# Tracing a minibinder's interface with a DUF2442 protein

The target was a bacterial DUF2442 domain-containing protein: MPGKTATQEHRPAGVTGAAPWRVRTVNVLPDYRLAVTCNDGTNGIVDMSALVISTDAGIFAALKDVQLFRWVNIELDAITWPNGADLDPAWAHEEIGKNKTWSVPD

The starting design was an 83-residue minibinder: HLSLEELRELVRRYEKGSPLSPRRLVRIMLENGFSIERIEFDPEENSYVIVFVNREGEEPERIELRVSPESLERIIEEFILNQ

Structure prediction before any mutation:
């Protein structure tokens, strides 16, 4: 009768690593774009130009003001602005990984 | 501070494909007087419905937010990590 099989061969921890889609860096580019890197090294461009000029931009409408747009930061691993807007980091990660540029829909 | 109408509009836009993170939308609801009453699974739509309630007025006000299983998983992961 085998006793309990140890799973101590290197991986006892339970929770594995940080989520790869988490945003690590963001830098502002011209024309309402952002250069973004994620925890797993995925990097690319987030292009918000269509969204911010949309007549139905909602919470994102204020970002048409370039000064506010440039105050982008990372909060809880997501691209965030002071007015409370953010971008879904898993969606950004998927699109940048797939297409290098996420043209954020309006 | 957002009105009830503005909160309902945020939810509607999110469900139509807004790029707002589901965690941010949940946080906005909580910051505007709502709490999570329950989370229900809808097998026909393969989705979860988060039911928010605000009891500050004479009658409770409720807003339902439909999210994919993937989005709910991320909301729960963030909530657990923020304990």
């Amino acid at each position: 009768m085998p006793g309990k099989t140890a799973t101590q061969e290197h991986r006892p921890a339970g929770v594995t690593g940080a989520a790869p889609w988490r945003v690590r860096t963001v830098n502002v580019l011209p024309d309402y774009r952002l250069a973004v890197t994620c925890n797993d090294g995925t990097n690319g461009i987030v292009d918000m130009s269509a969204l911010v000029i949309s007549t139905d931009a909602g919470i994102f409408a204020a970002l048409k003001d370039v000064q506010l747009f440039r105050w982008v930061n990372i909060e809880l691993d997501a691209i965030t602005w002071p007015n409370g807007a953010d971008l879904d980091p898993a969606w950004a990660h998927e699109e940048i990984g797939k297409n290098k540029t996420w043209s954020v829909p309006d | 501070h957002l009105s009830l109408e503005e909160l309902r509009e945020l939810v509607r836009r999110y469900e139509k494909g807004s790029p707002l993170s589901p965690r941010r939308l949940v946080r906005i609801m909580l910051e505007n007087g709502f709490s999570i009453e329950r989370i229900e699974f809808d097998p026909e739509e393969n989705s979860y419905v988060i039911v928010f309630v605000n009891r500050e007025g004479e009658e409770p006000e409720r807003i339902e937010l439909r999210v994919s299983p993937e989005s709910l998983e991320r909301i729960i992961e963030e909530f657990i990590l923020n304990q």

The site on the target was formed largely by loops. It combined a hydrophobic patch (F60, L87, W91, W102 and V104) with acidic residues, including D56, E75, D86 and D88. All structures and binding effects described here were predicted by computation, and none was measured.

In the starting model, a binder loop set P19 against the hydrophobic patch, L20 against target A85, and S21 against target D86 and D88. Binder helix 1 paired R13 with target D56, helix 2 presented R23 and R24 to the region around target E75 and L76, and helix 3 rested R74 on target W21. Each trial mutated the current lead, meaning the best design up to that point.

## Trial 1: E15H

The E15H variant was predicted to bind the target more tightly than the starting design. Neither the glutamate nor the histidine at this helix 1 position made a stable target contact, so the contacts did not explain the gain. Removing a negative charge may have suited the acidic site. The variant became the current lead.

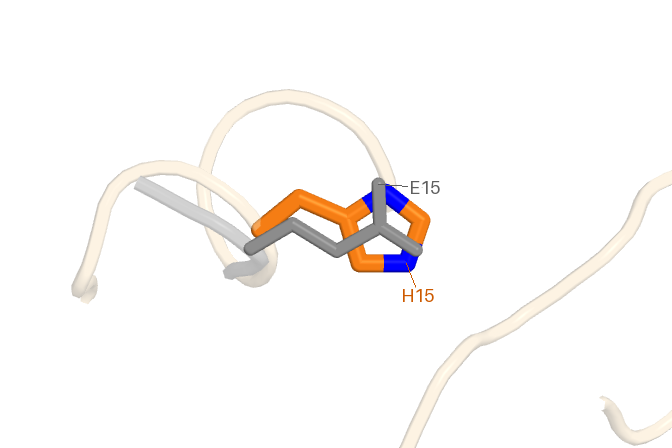
Close-up of E15H, with the old side chain in gray and the new one in orange; target residues, blue when present, were too distant to draw. Here and below, any dashes link polar atoms that lie close in one sampled model; the text follows the consensus of the predictions, so the two can differ.

## Trial 2: S68P

Predicted engagement of the target waned with S68P, and the mutation was discarded. This binder loop position had no lasting contact with the target in either form. Proline restricts the backbone and lacks serine's hydroxyl, so the cost may have arisen within the binder.

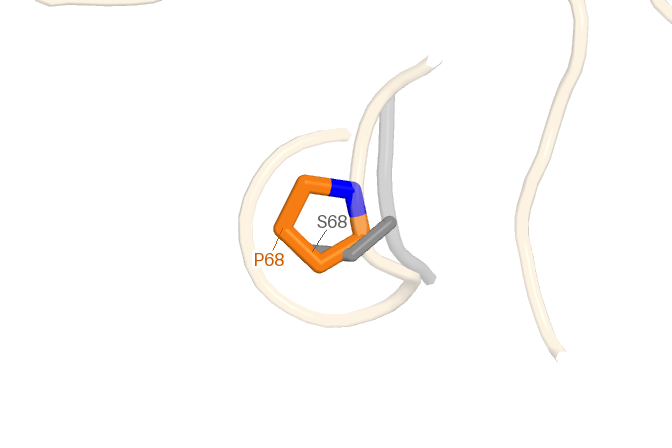
Close-up of S68P, with no target residue near enough to draw.

## Trial 3: R24E

Under R24E, computed affinity for the target fell sharply. From binder helix 2, R24 had formed salt bridges with target E75 and D86 and a hydrogen bond to the backbone of target G84. The variant could not be placed reliably on the target, probably because glutamate turned attraction into repulsion. The current lead kept its arginine.

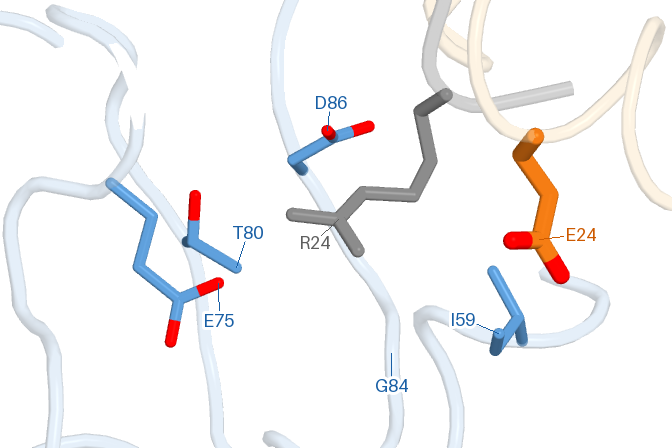
R24E beside target I59, E75, T80, G84 and D86.

## Trial 4: N54D

N54D left predicted binding essentially unchanged. The position lay in binder strand 2, where neither asparagine nor the similarly shaped aspartate steadily touched the target. With no clear advantage, the mutation was not carried forward.

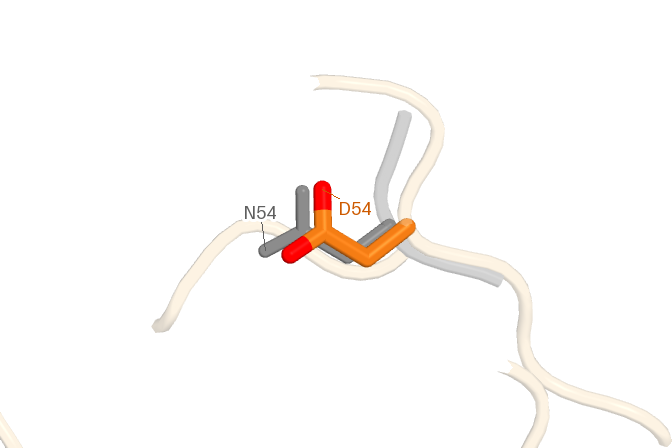
Close-up of N54D, with no target residue within drawing range.

## Trial 5: P19M

The binder was altered by P19M, and its modelled grip loosened greatly. This loop proline had nestled against target F60, L87, W91, W102 and V104, while its backbone hydrogen-bonded to that of target D88. Methionine yielded no trustworthy arrangement of the complex and was rejected. Because it too is hydrophobic, the result suggested that the patch favored proline's compact ring, the backbone shape it imposes, or both.

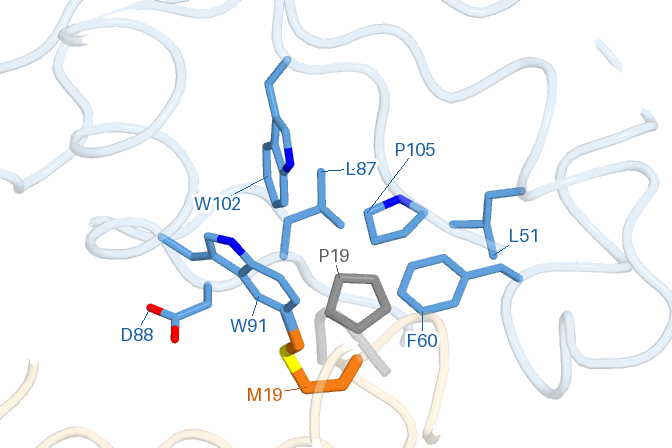
P19M among target L51, F60, L87, D88, W91, W102 and P105.

## Trial 6: R13Q

The R13Q variant was expected to bind less tightly than the current lead. In binder helix 1, R13 had lain against target D56 and G58 and formed a salt bridge with D56. Glutamine managed only a hydrogen bond to that aspartate. A neutral, shorter side chain apparently could not replace the charge pairing and packing, so R13 stayed.

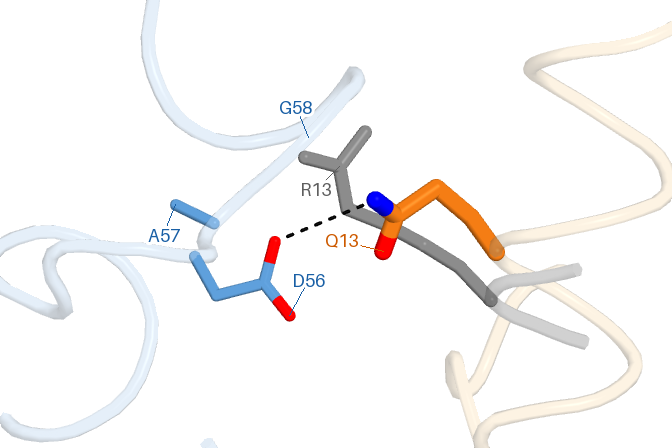
R13Q next to target D56, A57 and G58.

## Trial 7: R24P

Modelled engagement of the target waned steeply with R24P, which was also set aside. The arginine's links to target E75, G84 and D86 were removed, and no dependable binding geometry emerged. Proline may additionally have distorted binder helix 2, but loss of the arginine was the simplest explanation covering both R24E and R24P.

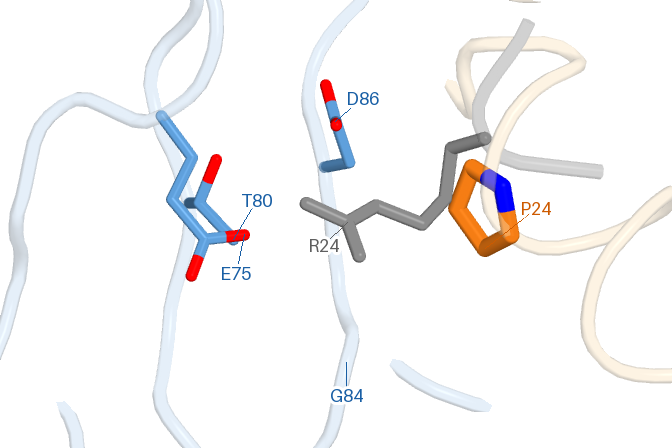
R24P with target E75, T80, G84 and D86.

## Trial 8: E78M

Under E78M, predicted affinity went up. In binder helix 3, E78 had formed a salt bridge with target R22 but also sat near the like charge of target D77. Methionine instead lay against target L76. Relief of repulsion and new hydrophobic contact plausibly outweighed the lost ion pair.

The binder also shifted. Its Y14 gained packing and a hydrogen bond with target E9, and its R23 gained a salt bridge with target D77. Meanwhile, binder L20 left target F60, and binder R24 lost its salt bridge with target D86. The benefit therefore need not have been purely local. The current lead now carried E15H and E78M.

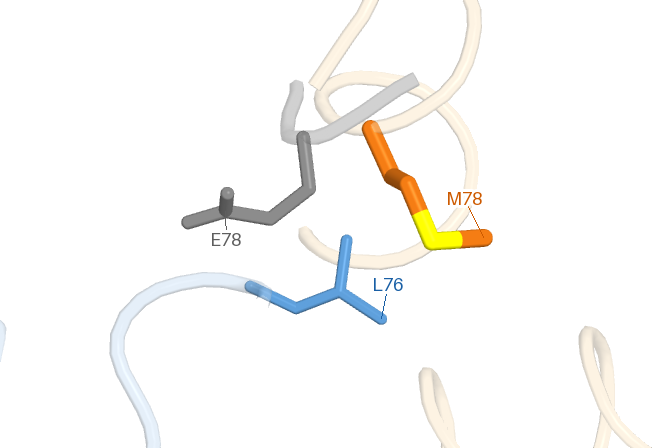
E78M beside target L76, with the old binder superimposed on the new pose.

## Trial 9: E70K

E70K weakened predicted binding and was dropped. Neither residue at this helix 3 position held a target contact, but the binder moved. Its L20 regained target F60, while its Y14 lost target E9 and its R23 lost the salt bridge to target D77. The penalty seemed indirect, and showed that extra positive charge was no automatic advantage near an acidic site.

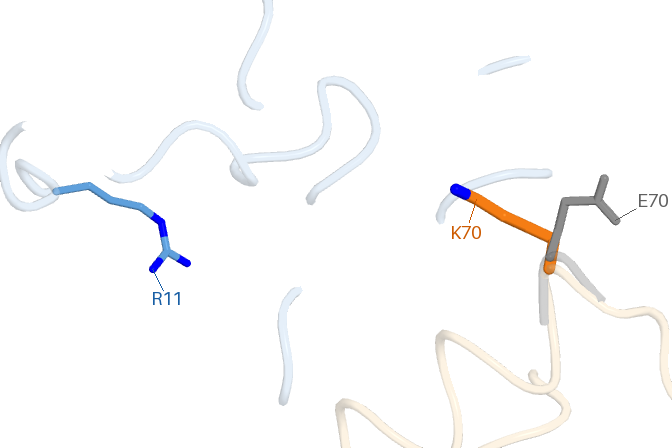
E70K with target R11.

## Trial 10: S71R

With S71R in place, the binder's computed grip loosened. The helix 3 serine had hydrogen-bonded to target E9, whereas arginine formed a salt bridge with target D88. In the accompanying shift, binder Y14 parted from target E9 and binder R23 no longer paired with target D77. The new bridge apparently did not repay those losses, and serine was retained.

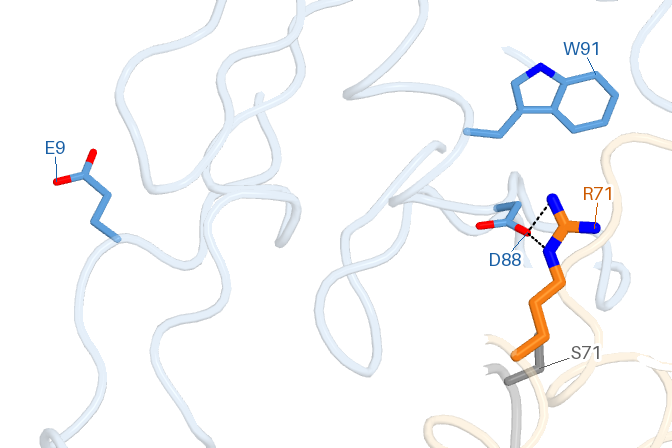
S71R near target E9, D88 and W91.

## Trial 11: R74P

The R74P variant was predicted to bind far less tightly than the current lead and was not kept. Proline still touched target W21, as arginine had, but the binder repositioned. Its L20 reached target F60, while its Y14 contacts with target E9 and its R23 bridge to target D77 disappeared. Proline cannot donate a helical backbone hydrogen bond, so disturbance of helix 3 was a likely cause.

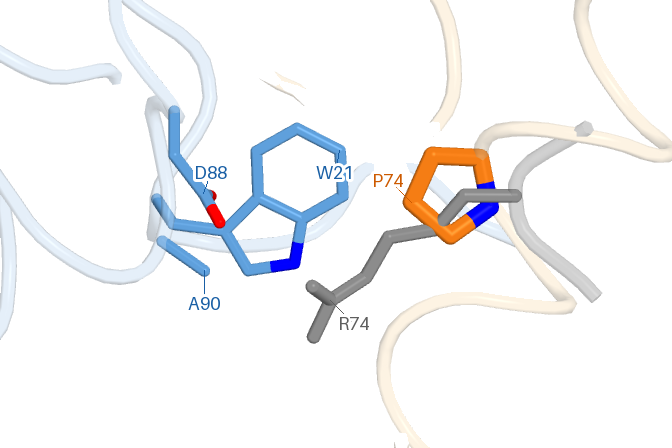
R74P alongside target W21, D88 and A90.

## Trial 12: H15N

Computed engagement of the target dropped severely with H15N. The helix 1 histidine had only grazed target A6, yet the asparagine variant had no convincing placement on the target. So faint a contact did not account for so large an effect. Histidine remained, having now outperformed both glutamate and asparagine, which suggested that charge removal was not its only contribution.

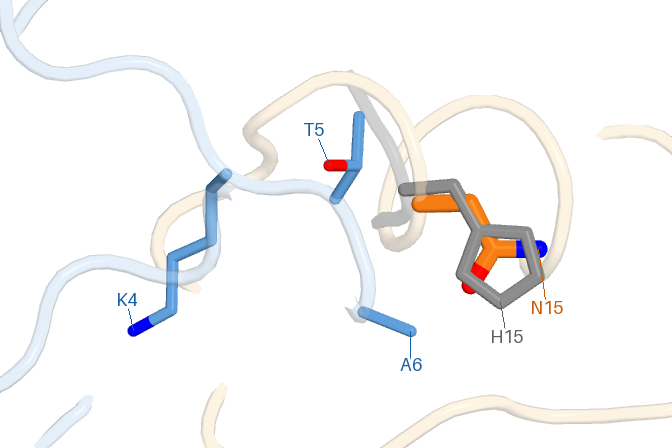
H15N near target K4, T5 and A6, with the variant superimposed on the earlier design's pose.

## Trial 13: S18L

Under S18L, modelled affinity went down. The binder's loop serine had only brushed target F60 and W91. Leucine packed against F60, and binder P19 gained contact with target L51, but binder R23 lost its salt bridge with target D77. The added hydrophobic contact may have come at the expense of fit elsewhere, and the mutation was left behind.

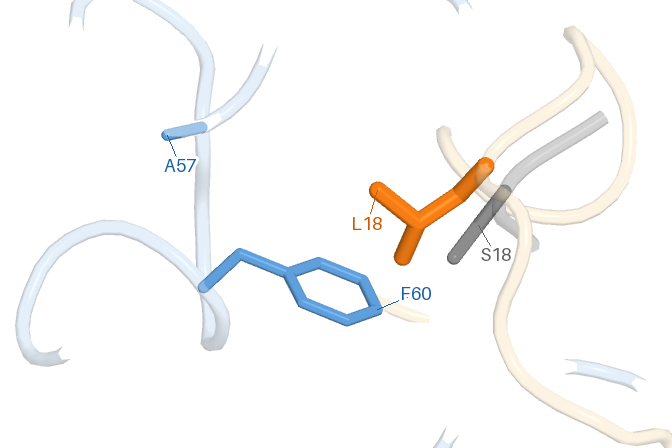
S18L beside target A57 and F60.

## Trial 14: K16D

K16D left computed binding about where it was and was not adopted. Neither side chain at this helix 1 position engaged the target steadily. The binder shifted, bringing its L20 onto target F60 while losing its Y14 contacts and its S68 backbone hydrogen bond with target E9. Those links to E9 thus appeared replaceable.

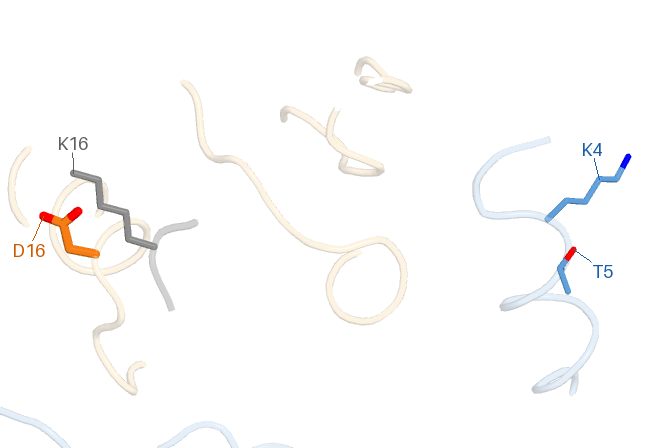
K16D with target K4 and T5.

## Trial 15: Y14N

The binder was altered by Y14N, and its predicted grip became much looser. The helix 1 tyrosine had packed against and hydrogen-bonded to target E9, whereas asparagine made no stable contact. As the binder moved, its L20 gained target F60, but its S68 lost hydrogen bonds to target E9 and its R23 lost the bridge to target D77.

Since K16D had shed the tyrosine's target contacts without evident harm, the ring may also have supported the binder's own structure. Y14 was kept.

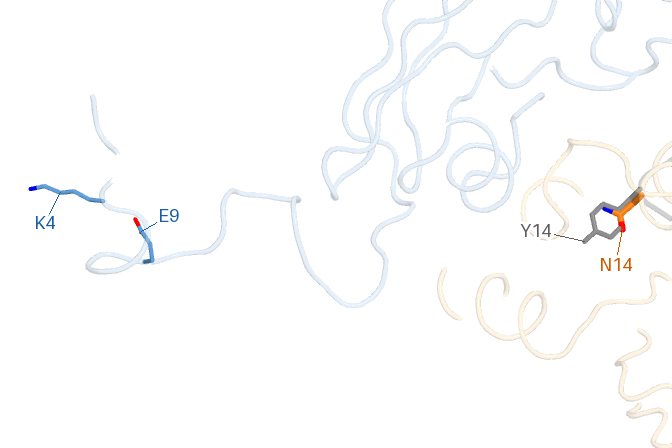
Y14N near target K4 and E9.

## Trial 16: R23Y

The R23Y variant was expected to hold the target less tightly than the current lead. From binder helix 2, R23 had hydrogen-bonded to the backbone of target L76 and paired with target D77. Tyrosine simply lay against L76.

The shifted binder gained packing from L20 to target F60 and from N82 to target L76, and its R24 again bridged to target D86. Its Y14 and its S68 backbone lost their links to target E9. The gains apparently could not make up for the arginine's polar interactions, so R23 remained.

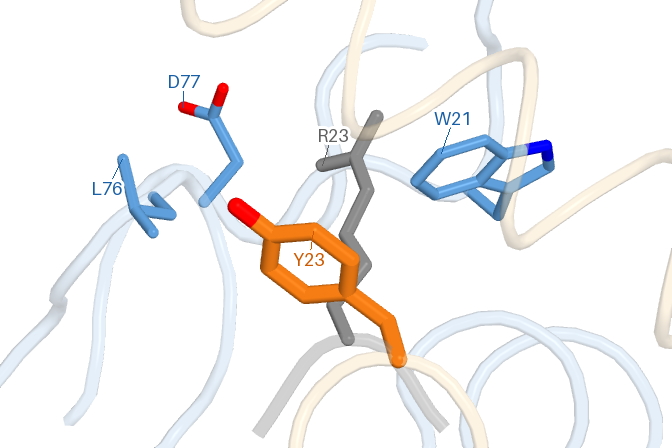
R23Y with target W21, L76 and D77.

## Trial 17: L20Y

Predicted engagement of the target waned drastically with L20Y. The binder's loop leucine had rested on target A85 and D86, and with tyrosine the binder's position became uncertain. The larger, more rigid side chain may have crowded the site and displaced neighboring binder P19 and S21. The mutation was discarded.

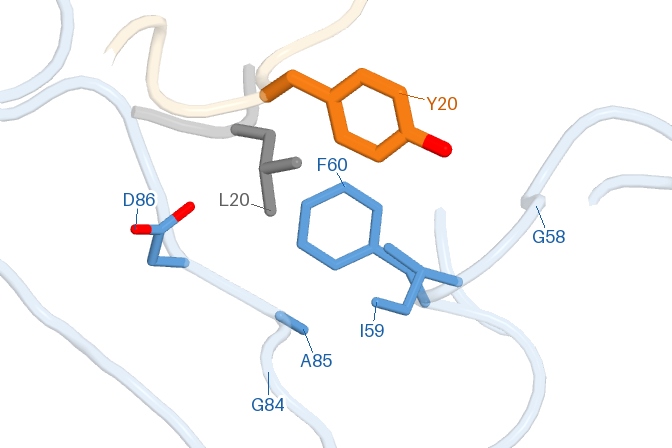
L20Y amid target G58, I59, F60, G84, A85 and D86.

## Trial 18: L7I

Under L7I, computed affinity rose. Neither isomer at this helix 1 position made steady contact with the target. Elsewhere, binder L20 gained packing against target F60, while binder Y14 and the S68 backbone let go of target E9. K16D had produced the same exchange without benefit, so these contacts alone did not explain the improvement. Isoleucine may have adjusted the binder's internal packing. The variant became the current lead.

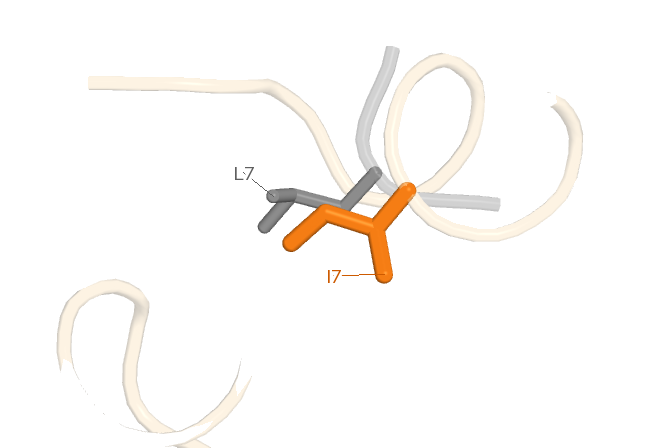
Close-up of L7I, with no target residue close enough to show.

## The final design and what the target favored

The best design overall combined L7I, E15H and E78M: HLSLEEIRELVRRYHKGSPLSPRRLVRIMLENGFSIERIEFDPEENSYVIVFVNREGEEPERIELRVSPESLERIIEMFILNQ

It was predicted to bind far better than the starting design, and its interface was modelled with confidence.

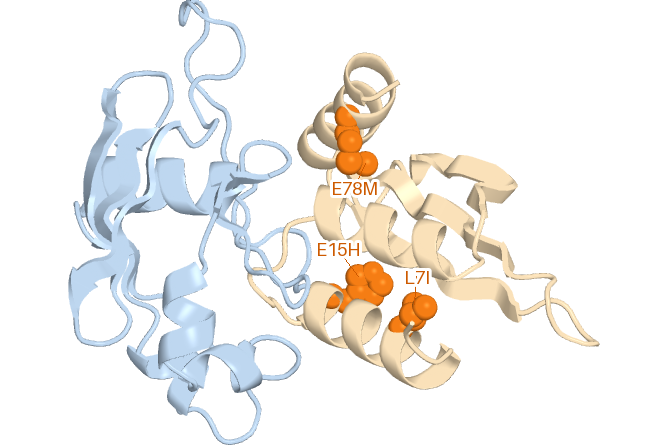
The whole final complex, with the target in pale blue, the binder in pale orange and the side chains that differ from the start as orange spheres.

The predictions favored a closely fitting binder loop at the heart of the interface. This meant a compact proline at position 19 against target F60, L87, W91, W102 and V104, and a leucine at 20 against target F60, A85 and D86. Binder S21, never mutated, hydrogen-bonded to target D86. The larger side chains tried at binder positions 18, 19 and 20 all fared worse.

Around that loop, the models favored arginines facing particular acids: binder R13 with target D56, R23 with target D77, and R24 with target E75. At binder position 78 they preferred a hydrophobic methionine on target L76 to a glutamate near target D77. Binder R74 lay on target W21. The final interface also joined binder L10 to target I59, R27 to target E75, and E77 to target R22, although those binder positions were not tested.

The predictions further preferred binder I7, Y14 and H15, even though none held a steady target contact in the final model. They argued against replacing the interface arginines, enlarging the central loop's side chains, placing proline in the contacting helices or at binder position 68, and adding positive charge at binder positions 70 or 71.